# An antibody Fv against ribosomal protein S15

The target is protein S15 of the 30S ribosomal subunit from Candidatus Legionella polyplacis. The site is a mostly helical surface with an adjoining loop, where aliphatic side chains lie among polar and charged ones.

Target sequence: MSNDSYIVKENINYDTGSVDVQISLMTSRIKYLTDHFKNNRNDFHSKLGLKKLVNKRKKLLKYLKRTNIDKYKEIIDNLNLRDSY

Starting Fv: VH: QVQLQQSGPELVRPGASVKISCKASGYNFTSYLMNWVKQRPGQGLEWIGWIYPLYGVTKYNEKFKGKATLTVDKSSSTAFMQLSSLTSEDSAVYFCATGFDEDLSYWGQGTTVTVSS VL: DIVMTQAAFSNPVTLGTSASISCRSSKSIVDNFGFTDLYWYLQRPGQSPQLLIYRVSNRASGVPDRFSGSGSGTDFALRISRVEAEDVGVYYCGQSTNGLFTFGTGTKLELK

Numbering is sequential along each chain and follows no antibody scheme. All structures here are models, and each effect on binding comes from a computed interface score rather than an experiment.

## The light-chain loops and CDR-H3

Light-chain F35L+G99N ranks far lower than the starting design. In CDR-L1, F35 rests against target R29, L33, S46 and G49, while G99 in CDR-L3 only grazes target N13. The candidate cannot be placed reliably on the target. Leucine may fill the ring's space poorly, though losing a flexible glycine could also matter.

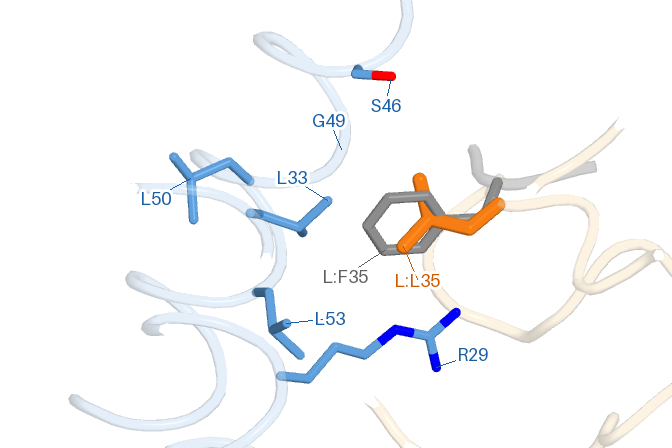
Light-chain F35L, with the old side chain gray, the new one orange, and target residues including R29, L33 and S46 blue. Dashes in these pictures mark polar contacts in a single prediction; some don't hold up in repeat predictions, and the text doesn't count them.

Heavy-chain F100D + light-chain F33Y is computed to be strongly unfavorable. F100 in CDR-H3 lies against target Y32, and F33 in CDR-L1 sits among target Y14, K52, L53 and K56. No dependable pose emerges, so the cost could come from trading one ring for a charge or from adding a hydroxyl to the other.

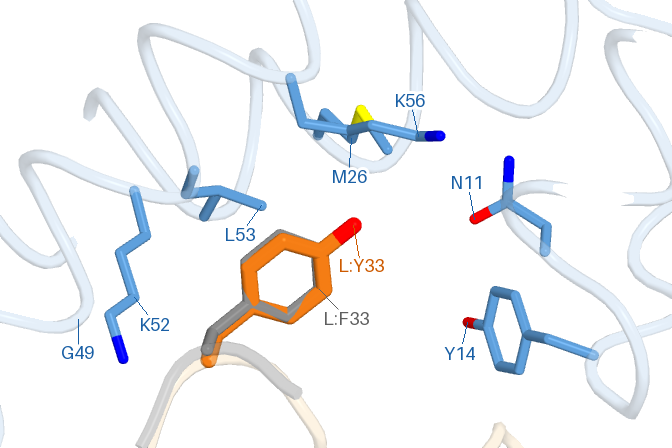
Light-chain F33Y beside target Y14, K52, L53 and K56.

With heavy-chain L54P+D101N, predicted binding is essentially unchanged. Proline gives up a marginal CDR-H2 contact with target S24. In CDR-H3, N101 still leans on target Y32 but loses the salt bridge to R29, while target H36 switches its hydrogen bond from light-chain Y54 to R55. That salt bridge seems dispensable here, but the start remains the best design so far.

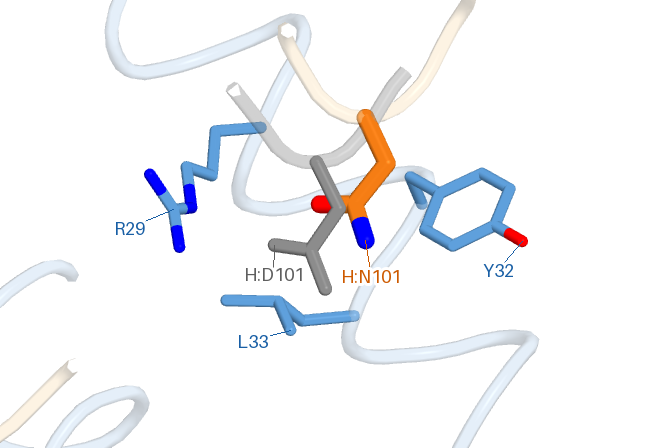
Heavy-chain D101N with target R29, Y32 and L33.

## CDR-H2 and the light-chain rim

Heavy-chain V57Y + light-chain N32S+Y54F is far inferior by the score. V57 in CDR-H2 touches target T16 and V21, N32 in CDR-L1 skims target E10 and K52, and framework Y54 packs against and hydrogen-bonds to target H36. Crowding by the new tyrosine or loss of that bond is plausible, but there is no trustworthy complex to check.

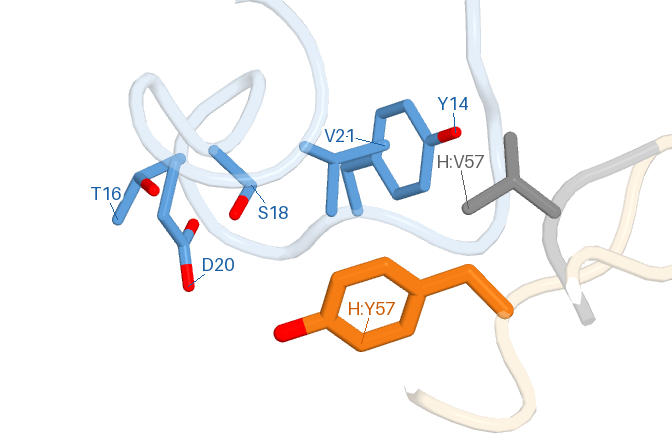
Heavy-chain V57Y near target T16, S18 and V21.

The predicted effect of heavy-chain Y52S + light-chain N32W is strongly negative. Y52 in CDR-H2 covers target V21, S24 and L25 and hydrogen-bonds to S24. Serine probably cannot span that surface, and tryptophan adds considerable bulk at the rim. The candidate's position is unresolved.

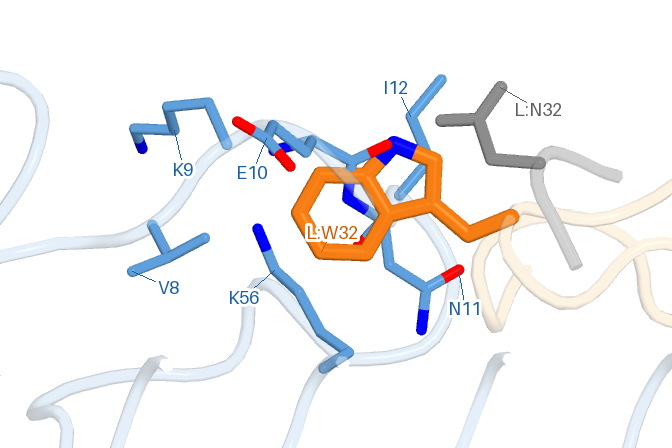
Light-chain N32W, laid onto the earlier design's pose, near target E10, N11 and K56.

Light-chain T97N+N98H ranks about level with the start and is not kept. In CDR-L3, N97 loses a faint contact with target N13, while H98 drops the backbone hydrogen bond to N13 and now only brushes I12. Heavy-chain Y55 gains packing against target D20. Either these CDR-L3 contacts contribute little or the gain offsets them.

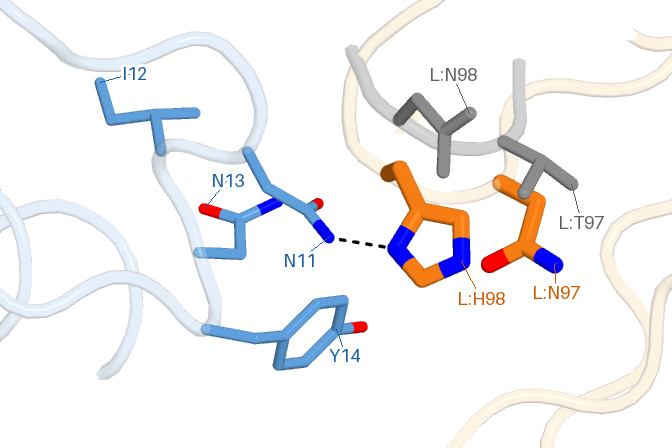
Light-chain T97N+N98H alongside target I12, N13 and Y14.

Predicted binding is reduced for heavy-chain Y52F+E102D. F52 keeps the ring's packing but has no hydroxyl to offer target S24. The shorter D102 in CDR-H3 forms a salt bridge with target R29, yet loses its hydrogen bond and packing with Y14. Heavy-chain Y55 also moves from target S24 to D20. The lost hydrogen bonds may outweigh the new charge pair.

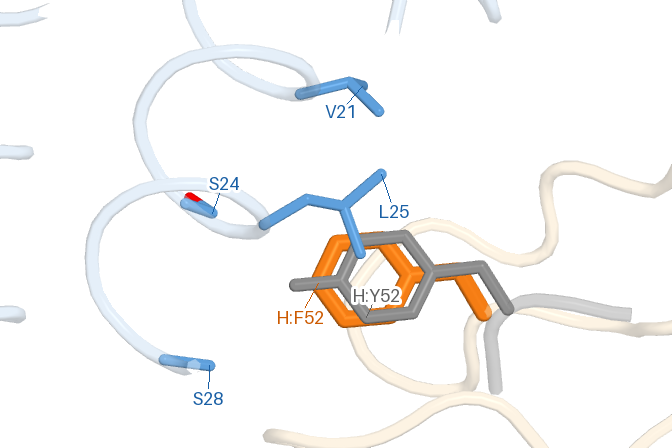
Heavy-chain Y52F against target V21, S24 and L25.

## CDR-L1 and CDR-L2

Light-chain F33Y+R55Y ranks far lower than the start. R55 in CDR-L2 sits near the like charge of target R29, but makes a salt bridge to D43 and a hydrogen bond to S46. Tyrosine cannot keep that bridge. As with the earlier candidate carrying F33Y, no reliable pose results, which casts suspicion on the added hydroxyl without isolating it.

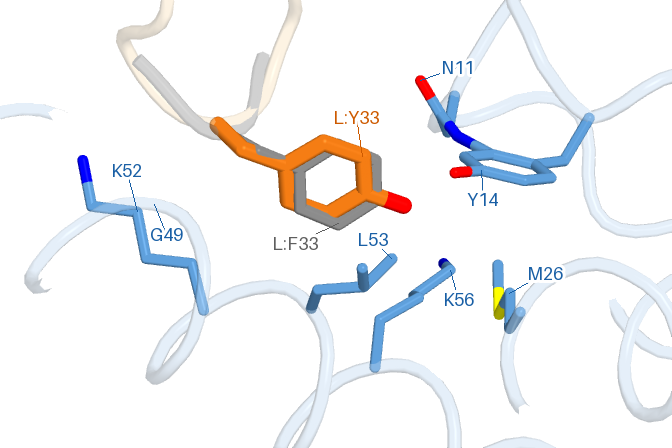
Light-chain F33Y, superimposed on the earlier design's pose, among target Y14, K52, L53 and K56.

Heavy-chain F100Q + light-chain F33S+R55F sharply reduces predicted binding. It removes the rings that meet target Y32 and the patch around L53, along with the charge paired with target D43. With no credible placement, these losses cannot be separated.

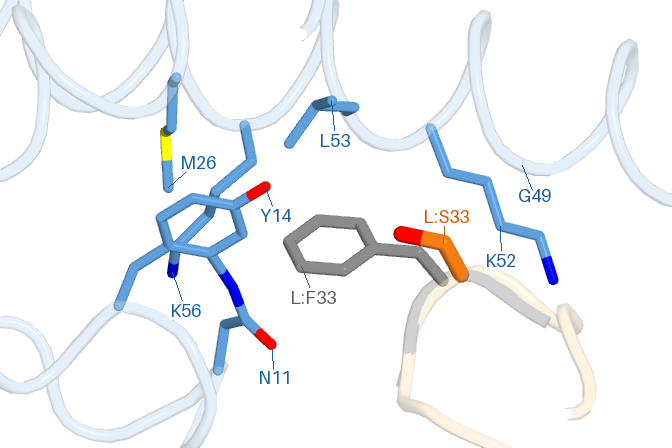
Light-chain F33S, laid onto the earlier design's pose, with target Y14, K52, L53 and K56.

For light-chain N32D+F35L, the predicted effect is strongly negative. Aspartate puts a charge at the rim near target E10 and K52, and leucine again replaces the ring lying on target L33 and G49. Neither candidate with F35L docks convincingly, suggesting that this patch prefers a broad, flat side chain.

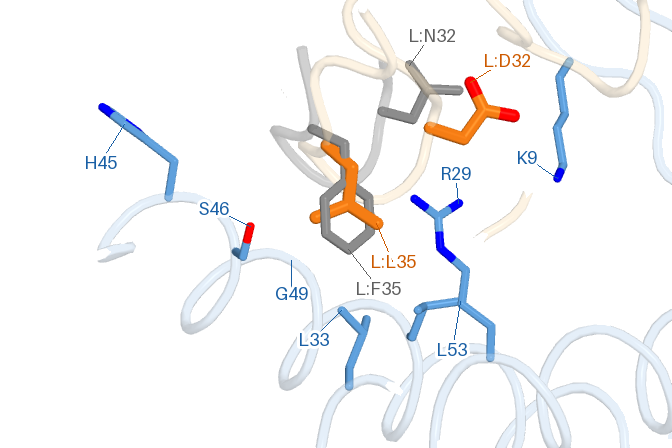
Light-chain N32D+F35L with target K9, R29, L33, S46 and G49.

## CDR-H1 and its neighbors

Heavy-chain Y32K+Y55I + light-chain D31T is computed to be highly unfavorable. In the start, Y32 in CDR-H1 touches target S28, Y55 in CDR-H2 covers target V21 and S24, and D31 in CDR-L1 hydrogen-bonds to target N13. Any of these could be disrupted, and the new complex is too uncertain to say which.

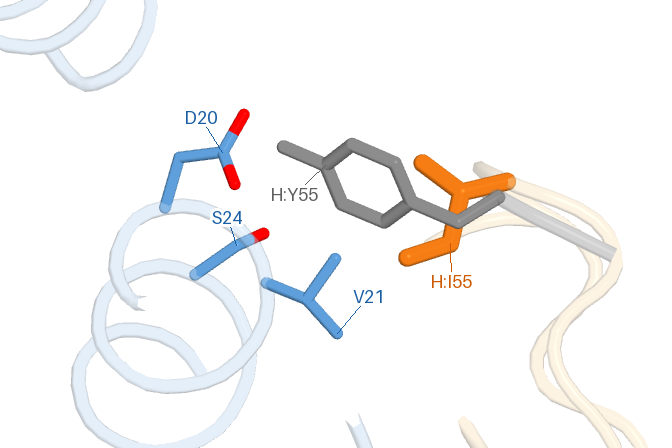
Heavy-chain Y55I, placed on the earlier design's pose, beside target D20, V21 and S24.

Heavy-chain S31I+Y55S + light-chain N32D is superior by the score and becomes the best design so far. The pose shifts. Where S31 in CDR-H1 made a backbone hydrogen bond to target S28, I31 makes one to S24, and its larger nonpolar side chain reaches N78 and L79. S55 exchanges ring packing for a hydrogen bond to target D20, while light-chain D32 only skirts target K52.

Heavy-chain W50 moves from target T16 to V21, and heavy-chain Y52 from target L25 to D20. Heavy-chain L54 gains target N78, and heavy-chain E102 stops packing against target R29. No single substitution can take the credit, though the tolerance of light-chain N32D here points further toward F35L as the earlier liability.

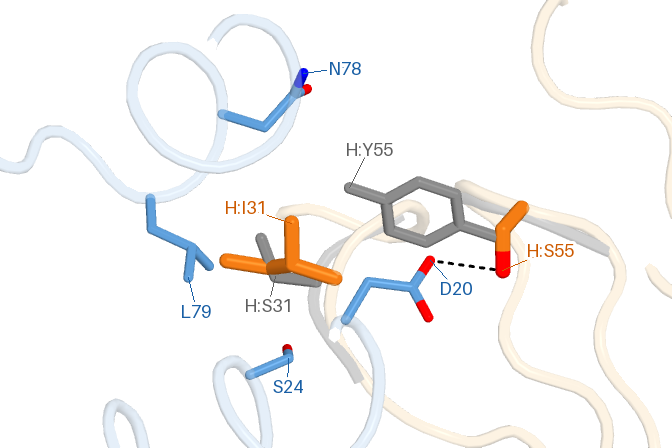
Heavy-chain S31I+Y55S, with the old binder laid onto the new pose, near target D20, S24, N78 and L79.

Heavy-chain I31S+Y32G + light-chain D32N ranks far lower than this new design and has no well-defined pose. The reversions remove the isoleucine on target N78 and L79 and the acid near K52. Glycine deletes the ring on target S28 and may also loosen CDR-H1, so this is no clean test of the isoleucine.

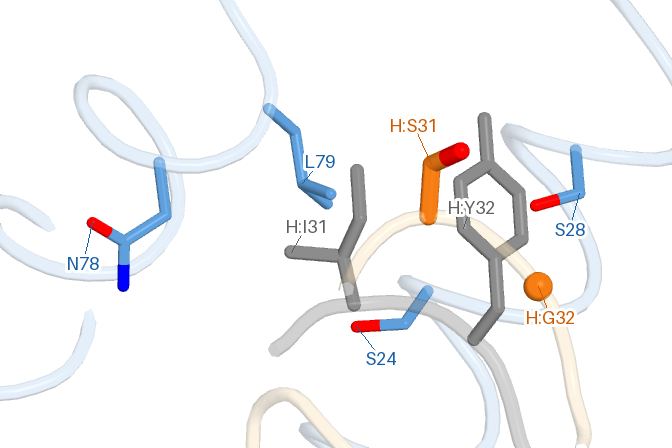
Heavy-chain I31S+Y32G with target S24, S28, N78 and L79.

## CDR-H3 and the polar edges

Predicted binding is improved by heavy-chain E102L + light-chain N58D, and both substitutions are carried forward. In the shifted pose E102 lies against target L25, and leucine keeps that contact with what is probably a better-matched, nonpolar side chain. In CDR-L2, N58 by now scarcely reaches target H36, whereas D58 hydrogen-bonds to target Y32. Either change could explain the gain.

Nearby, heavy-chain D101 transfers its packing from target Y32 to R29 and loses a backbone hydrogen bond to R29. Heavy-chain W50 regains target T16, and light-chain F33 leaves target M26.

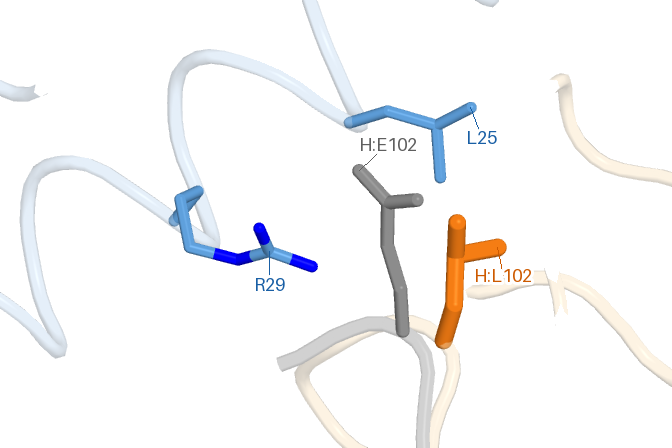
Heavy-chain E102L next to target L25 and R29.

Heavy-chain T30A+S55N is inferior by the score to the best design so far. Alanine loses a glancing CDR-H1 contact with target N78, while N55 keeps the hydrogen bond to target D20 and adds packing there. These contacts do not readily explain the decline.

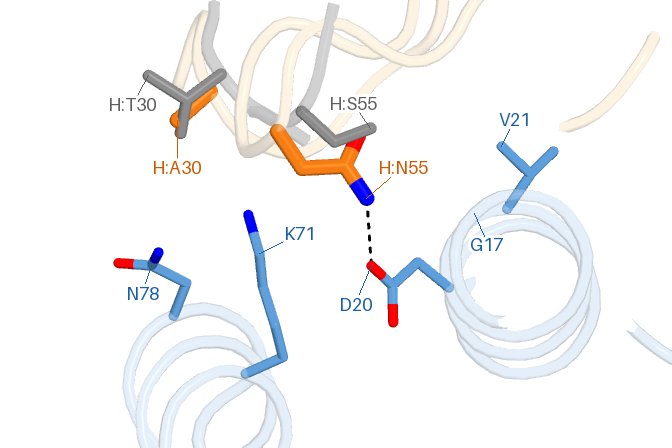
Heavy-chain T30A+S55N with target D20, V21 and N78.

## The whole interface

The best design overall carries heavy-chain S31I+Y55S+E102L and light-chain N32D+N58D. It ranks far higher than the start, and its interface is predicted with moderate confidence.

Final Fv: VH: QVQLQQSGPELVRPGASVKISCKASGYNFTIYLMNWVKQRPGQGLEWIGWIYPLSGVTKYNEKFKGKATLTVDKSSSTAFMQLSSLTSEDSAVYFCATGFDLDLSYWGQGTTVTVSS VL: DIVMTQAAFSNPVTLGTSASISCRSSKSIVDDFGFTDLYWYLQRPGQSPQLLIYRVSDRASGVPDRFSGSGSGTDFALRISRVEAEDVGVYYCGQSTNGLFTFGTGTKLELK

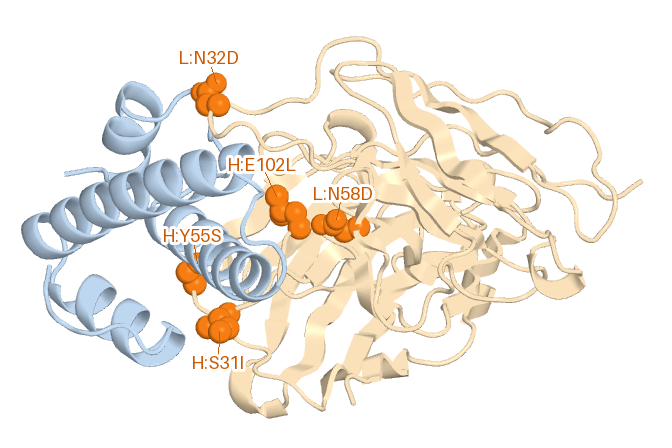
The whole final complex, with the target pale blue, the binder pale orange, and side chains that differ from the start as orange spheres.

On the heavy chain, the predictions favor nonpolar cover for target V21 and L25, supplied by L33, W50, V57 and L102, and an aliphatic residue at position 31 reaching target N78 and L79. Hydroxyls complete this patch, with heavy-chain Y52 bonding to target S24 and the small S55 to target D20.

On the light chain, they favor phenylalanines at 33 and 35 against the helix around target G49 and L53, R55 bonding to target S46, and an acceptor such as D58 for target Y32. Light-chain D37 and heavy-chain D101 pair with target R29, although the heavy-chain charge appears expendable in the starting pose.

The changes to avoid are replacing those light-chain phenylalanines or R55, and replacing heavy-chain Y32 or Y52. Each was tried only alongside other substitutions, so these preferences remain inferences from the predictions.